User: Which surface of the target does this minibinder cover? The target is a methyltransferase domain-containing protein from the TACK group, and the binder has 85 residues.

Target sequence: MFIAPFVPSPSLVVAYMLKLADLKSGEVLFDMGAGDGRTVIMAAKAFGARGVGIELREDLAKKAMGSIHESGLDDRVTIVNDDMFNVNLTAADVVYLYLTTSANEKIKPKLERDLKKGARVVSHDYEVVGWHPEKIETFCENPQLGYPSHTIYLYRKT

Starting binder: MKKVNKNGVDFVLSESKDNKGDTYYGQMAALRKDGKILLFLKIFDEKLNLLEENASLPPIEEKELEKYTKLQEEMFEEFIKEVSQ

Here is the predicted structure of the unmutated complex.
């Protein structure tokens, strides 16, 4: 069983991460720990993508499903209320991570096994140890304040 | 989707449909200035009403902000013409 970080990514951070991952219209984004669904909703609304949000907590999964329904995105976005280790990732074009480094270590073998060539993994704040990032970016959602600063790691399956 | 760099600004413009067949339009504009990322995000409904707007901006001169705003409007109009055929 895996437990995702308690704090959701801010919406602007999500938007920039998906841009950095070069998410294209019609591609499929997997969010490993969907929370309230904001990442998969952003993928659909702002990028014209499809989304699969994986969320272990039933209460969060139901909230995310409600938000998707209210946005009219049921045809494009699905929430899977399950352990992320049980979900096949072969359809993913982009995988979104906002997990701890420890959690990334646990999911790493599954990502290596399931992901198709050319798939991108984009991680908020936490690296996947042992992987070589294609890009490391710093983003500040409110640069007038100078914080908070977010580190984004971009990886590509070769 | 349309991805274009204009005057040093990266644009991502998209068209997405909801369950009823109605469209969301997305526009993201991003550039690096003085080591910092400036980011603009807008989402419109099918009637082109602004549904969501957000931005990550450092302190910026009003004239420069007006330049980016004008460029965003120009690129959005071009995109809408292309997808409306």
């Amino acid at each position: 069983m895996f437990i995702a970080p308690f704090v959701p990514s801010p919406s602007l951070v999500v938007a920039y991460m998906l841009k950095l991952a070069d998410l294209k219209s019609g591609e499929v984004l997997f969010d490993m720990g969907a929370g309230d669904g904001r990442t998969v909703i952003m993928a659909a609304k702002a990028f014209g993508a499809r989304g699969v949000g994986i969320e272990l907590r039933e209460d969060l999964a139901k909230k995310a499903m409600g938000s998707i329904h209210e946005s009219g995105l049921d045809d494009r976005v699905t929430i899977v209320n399950d352990d992320m280790f049980n979900v096949n990732l072969t359809a993913a074009d982009v995988v979104y991570l906002y997990l701890t480094t420890s959690a990334n270590e646990k999911i790493k073998p599954k990502l290596e096994r399931d992901l198709k060539k050319g798939a991108r993994v984009v991680s908020h704040d936490y690296e996947v140890v042992g992987w070589h990032p294609e890009k490391i970016e710093t983003f500040c959602e409110n640069p007038q304040l100078g914080y908070p600063s977010h580190t984004i790691y971009l990886y590509r399956k070769t | 989707m349309k991805k274009v760099n204009k005057n040093g600004v990266d644009f991502v413009l998209s068209e997405s449909k909801d369950n009823k067949g109605d469209t969301y339009y997305g526009q993201m504009a991003a550039l690096r200035k003085d080591g910092k990322i400036l980011l603009f995000l807008k989402i419109f409904d099918e009637k082109l009403n602004l549904l969501e707007e957000n931005a990550s901006l450092p302190p910026i001169e009003e004239k420069e902000l007006e330049k980016y705003t004008k460029l965003q409007e120009e690129m959005f109009e071009e995109f809408i013409k292309e997808v409306s055929q």

Expert: The binder lays five strands across a largely helical surface. Target L12, Y16, M42 and F47, with F139 on a neighboring strand, offer hydrophobic contacts among charged residues such as K19 and K45. The binder also reaches the target loops around G72 and P143. All structures here, and the direction of every change in binding, come from computation and have not been checked experimentally.

User: What does I37V do to the starting binder?

Expert: It is predicted to weaken binding, so the starting design remains the parent, the best so far and the basis for comparison. On strand 4, I37 rests against target Y16 and F139. Valine is one carbon smaller and may reach these rings less well, but the variant cannot be placed reliably enough to tell.

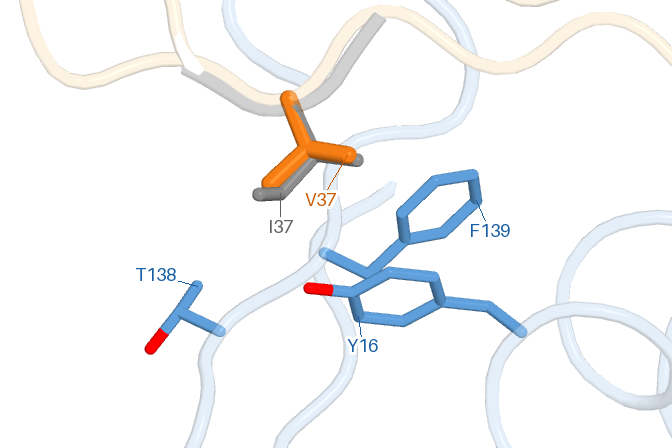
I37V is shown near target Y16 and F139, with the old side chain gray, the new one orange and target residues blue. Dashes in these pictures mark polar contacts in a single prediction; the text goes by what most predictions agree on, which may be fewer bonds.

User: How about S14I?

Expert: This substitution is also predicted to weaken binding and is dropped. On strand 2, S14 touches target F47 and hydrogen-bonds to the backbone of A46. Isoleucine adds bulk and lacks the hydroxyl for that bond, a plausible cause, although its own contacts are uncertain.

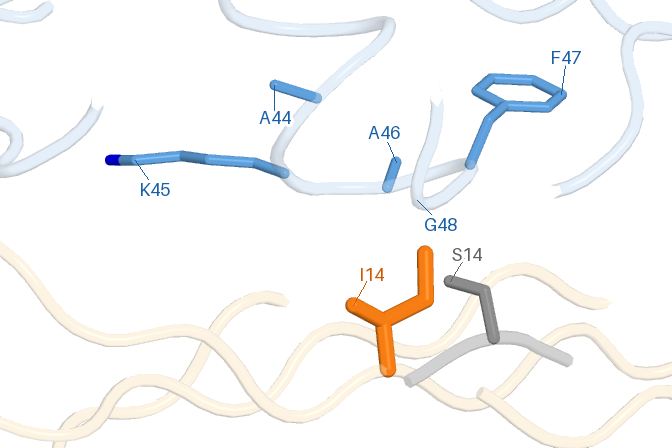
S14I is shown beside target A46 and F47.

User: And S56A?

Expert: S56A is predicted to strengthen binding greatly and becomes the parent. The serine on strand 5 lies against target F139 and E141 and hydrogen-bonds to the backbone of C140 and E141. Alanine gives up the bonds, keeps the packing and adds target P143. Elsewhere, binder S16 gains a hydrogen bond to target R76. A small nonpolar group may suit this spot because burying a hydroxyl can cost more than its hydrogen bonds repay.

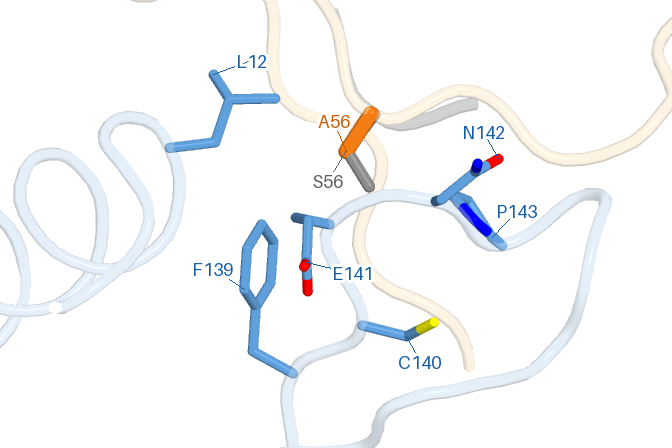
S56A is shown with target F139, C140, E141 and P143.

User: What happens with P58I?

Expert: Binding is predicted to weaken sharply, so proline stays. P58 sits in the loop after strand 5 and meets target P143. Its ring restricts the backbone and may hold that loop in shape, which isoleucine would do less well. The variant yields no dependable arrangement to check this against.

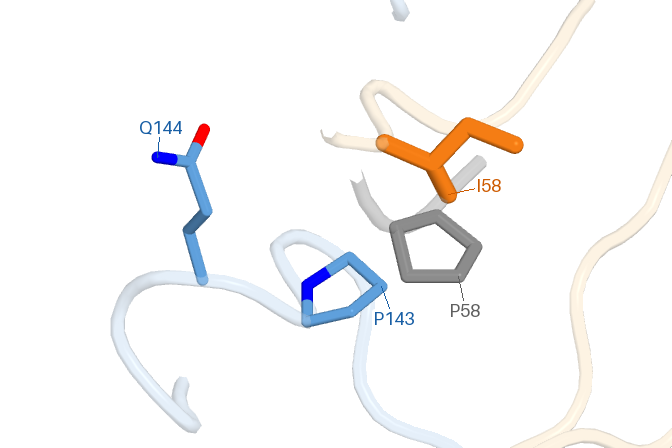
P58I is shown near target P143 and Q144.

User: What about M28I?

Expert: It is predicted to strengthen binding and joins S56A in the parent. On strand 3, methionine touches target A15, K19 and F47, whereas isoleucine retains only F47. The contacts do not explain the gain. One possibility is that isoleucine, being beta-branched and less flexible, steadies the strand.

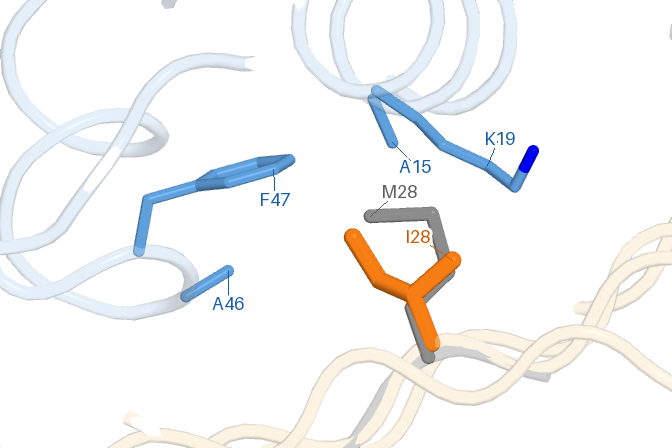
M28I is shown with target A15, K19 and F47.

User: How does N19H/A30S fare?

Expert: The pair is predicted to strengthen binding, and both substitutions are carried forward. Binder N19, in a loop, touches target G72 and shares a backbone hydrogen bond with it, while histidine makes no lasting contact. On strand 3, S30 keeps alanine's contact with target K19 and adds a hydrogen bond to it. Binder D18 also moves from target G72 to D75. The new bond may help, but neither substitution appears alone, so neither can take the credit.

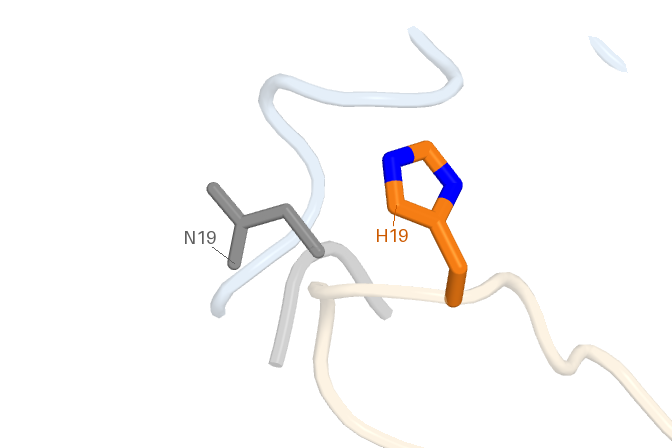
N19H is shown with the old binder laid onto the new pose and no target residue close enough to draw.

User: What does S14L do?

Expert: It is predicted to weaken binding severely and is set aside. In this parent, S14 hydrogen-bonds to the backbone of both target A46 and F47. The variant's placement is unresolved, but a leucine side chain cannot make those bonds and may crowd the target backbone.

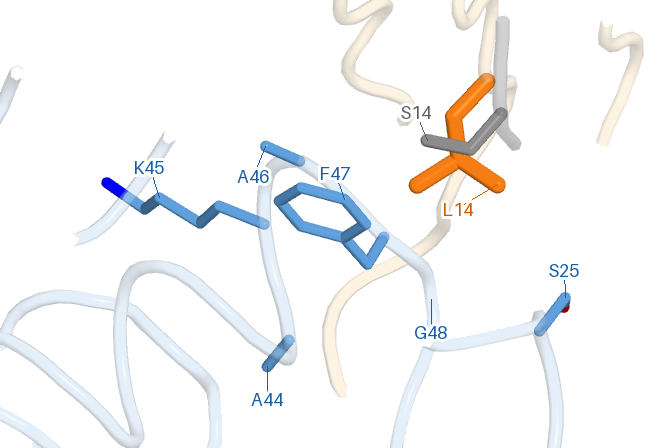
S14L is shown beside target A46, F47 and G48.

User: And Y24F/A56H?

Expert: Together they are predicted to weaken binding greatly, leaving the parent unchanged. On strand 3, F24 still touches target K45 and L73 but loses tyrosine's hydrogen bond to the S71 backbone. H56 keeps alanine's contacts and adds a bond to the backbone of target C140. Binder S16 also loses its bonds to target R76. The missing hydroxyl, the larger residue at 56 or both could be responsible.

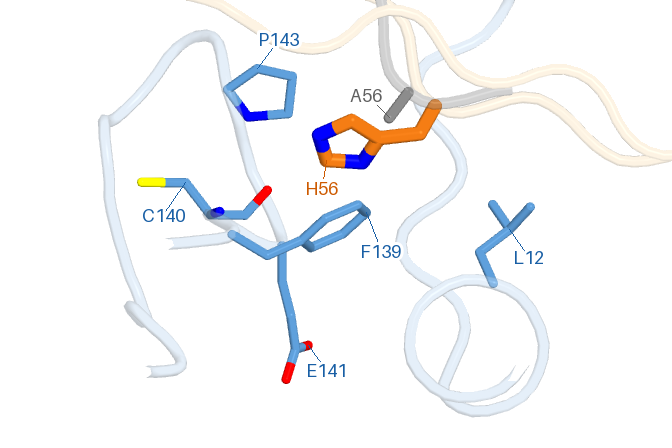
A56H is shown with target F139, C140, E141 and P143.

User: What is the effect of R32A?

Expert: Predicted binding is about the same, and the parent keeps arginine. R32, on strand 3, forms a salt bridge with target E137, while alanine has no consistent partner. The bridge seems to add little, perhaps because water competes for both charges.

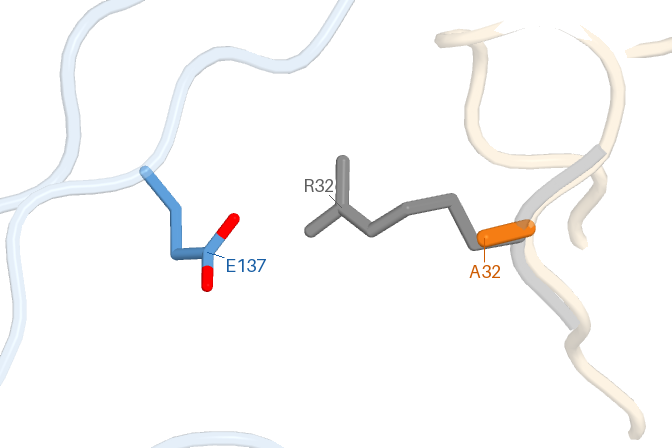
R32A is shown opposite target E137.

User: How about A56L?

Expert: Leucine is predicted to weaken binding markedly and is not kept. It touches target F139, E141 and P143 just as alanine does, yet binder S16 loses its bonds to target R76. This suggests that extra bulk here disturbs the fit elsewhere along the interface.

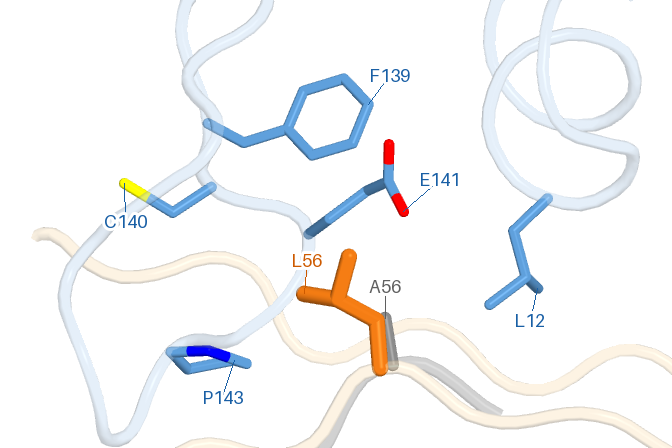
A56L is shown against target F139, E141 and P143.

User: What comes of L39I/N54Y?

Expert: This variant is predicted to weaken binding substantially, so the parent stands. On strand 4, I39 keeps leucine's contacts with target L12, Y16 and F139. On strand 5, Y54 keeps asparagine's contact with target L12 and adds S11. Binder S16 loses its backbone bond to target R76. Altered branching or the large ring may change how the sheet sits, but their effects cannot be separated.

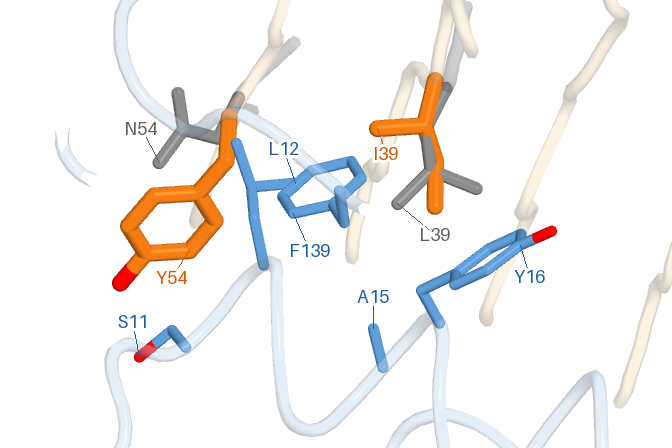
L39I/N54Y is shown with target S11, L12, Y16 and F139.

User: And Y24W?

Expert: A large weakening of binding is predicted, and tyrosine stays. Tryptophan still lies against target K45 and L73 but loses the bond to the S71 backbone. Bonds from binder S14 to target F47 and from binder S16 to target R76 also disappear. The variant containing Y24F shares these losses, which suggests that an aromatic ring alone is not enough.

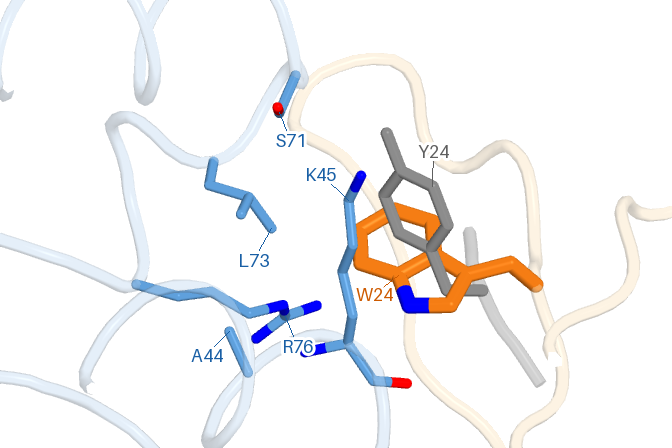
Y24W is shown near target K45, S71 and L73.

User: What does D18N/A56M do?

Expert: It is predicted to weaken binding greatly, and neither substitution is kept. In its loop, binder D18 forms a salt bridge with target R50 while lying against the like-charged D75. Asparagine trades these for a hydrogen bond to the backbone of target G72. M56 keeps target F139 and E141 but loses P143, and the whole binder shifts. Either lost charge or added bulk could contribute.

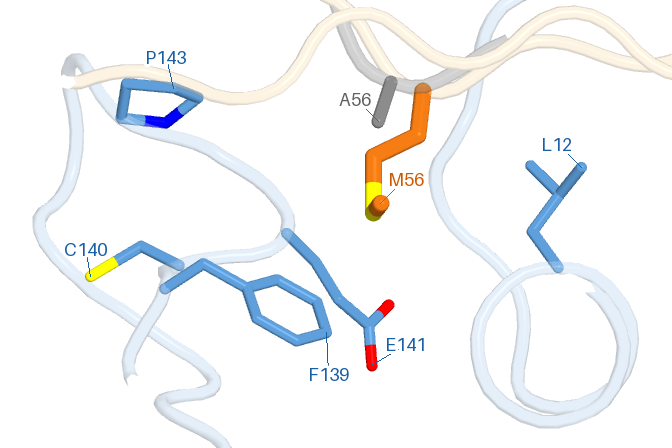
A56M is shown with target F139, E141 and P143.

User: How does D18K fare?

Expert: Lysine is predicted to weaken binding severely, so aspartate remains. A positive charge might seem to suit target D75, but it gives up the R50 salt bridge and may be repelled by target R50 and R76. That is an inference from the parent, since the variant has no trustworthy modelled position.

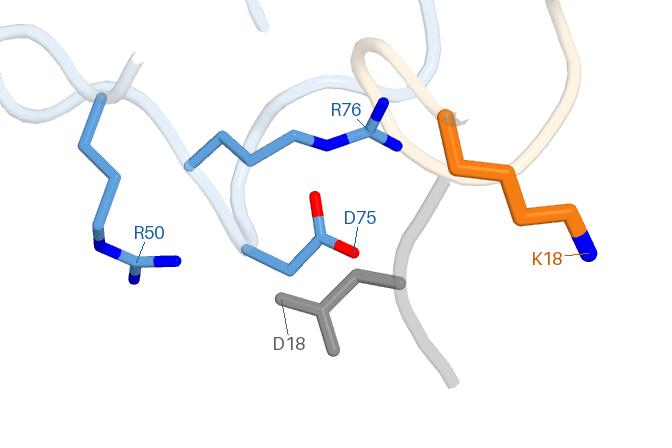
D18K is shown laid onto the earlier design's pose, near target R50, D75 and R76.

User: What about A56P?

Expert: Proline is predicted to weaken binding and is dropped. It keeps target P143 but loses F139 and E141, and new contacts from binder K36 and L38 to P143 apparently do not compensate. Proline lacks a backbone NH and may also distort strand 5.

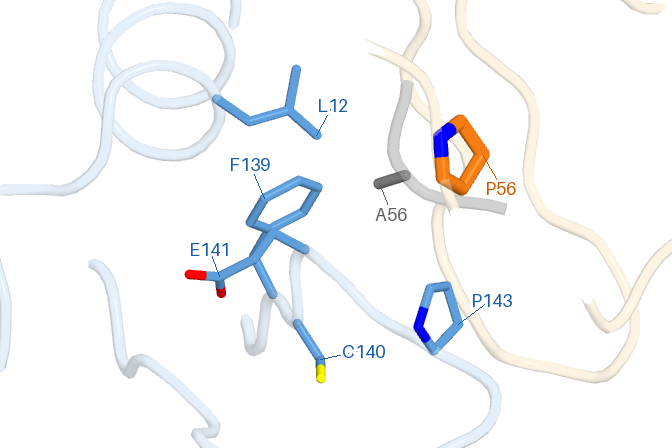
A56P is shown beside target F139, E141 and P143.

User: And S14Y?

Expert: It is predicted to weaken binding sharply, and the parent is retained. No reliable complex emerges. Tyrosine has a hydroxyl, but probably holds it too far out to replace serine's bonds to the backbone of target A46 and F47. As with isoleucine and leucine, space seems to be short.

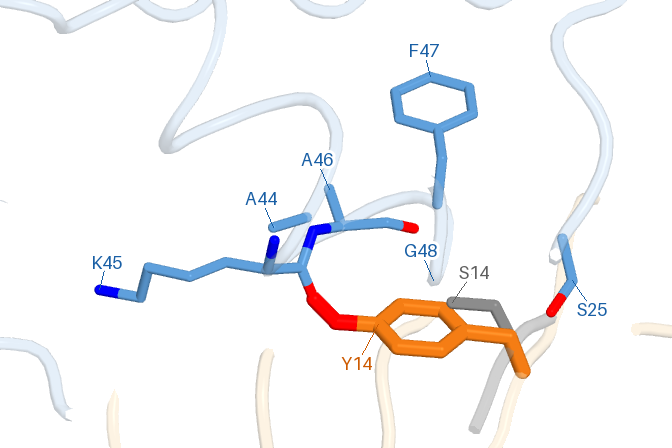
S14Y is shown with target S25, A46 and F47.

User: What happens with S16Y?

Expert: The substitution is predicted to weaken binding greatly and is not adopted. On strand 2, S16 hydrogen-bonds to the backbone of target A44, and to target R76 through both its side chain and its backbone. The new tyrosine instead leans on target L73 and R76, apparently a poor exchange for those short polar links.

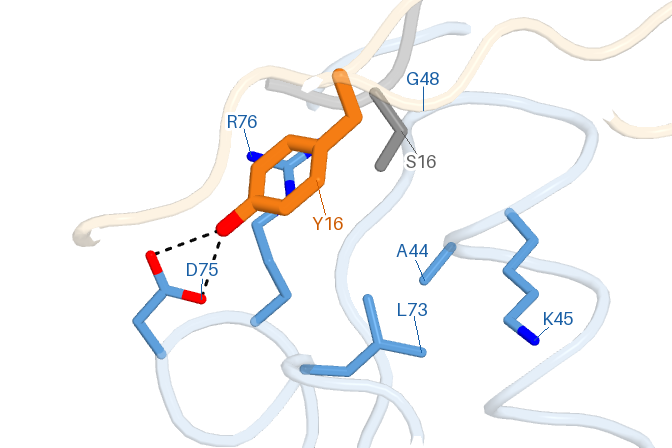
S16Y is shown near target A44, L73 and R76.

User: Which design is best overall?

Expert: It is the one carrying N19H/M28I/A30S/S56A, which is predicted to bind far more strongly than the start and has a confidently modelled interface.

Final binder: MKKVNKNGVDFVLSESKDHKGDTYYGQIASLRKDGKILLFLKIFDEKLNLLEENAALPPIEEKELEKYTKLQEEMFEEFIKEVSQ

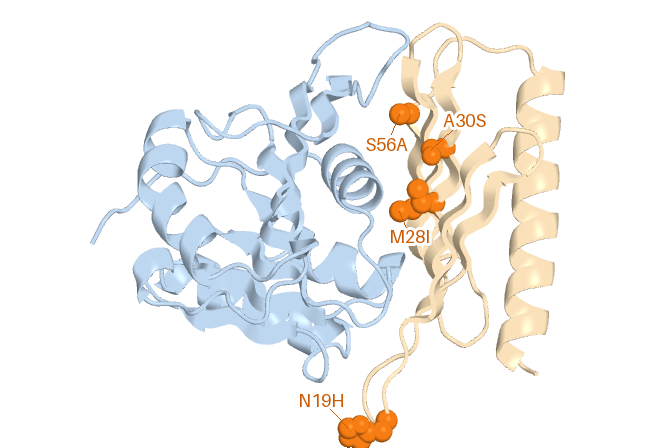
The whole final complex is shown with the target pale blue, the binder pale orange and side chains that differ from the start as orange spheres.

User: What does this target want from a binder?

Expert: The predictions favor small side chains where the binder approaches the target backbone. Serines at binder 14 and 16 supply hydrogen bonds around target A44 to F47 and R76, while alanine at binder 56 fits against target F139, E141 and P143.

For hydrophobic contact, they favor binder I28 on target F47, binder I37 on target Y16 and F139, and binder P58 on target P143. Binder 24 is best as tyrosine, combining a ring with a bond to target S71, and binder 18 as aspartate, facing target R50. Binder H19 and S30 are supported only as a pair, and the salt bridge from binder R32 appears dispensable.

On the binder, the predictions argue against bulk at 14, 16 or 56, proline at 56, tryptophan at 24, a positive charge at 18, a shorter side chain at 37, isoleucine at 58 and the L39I/N54Y combination.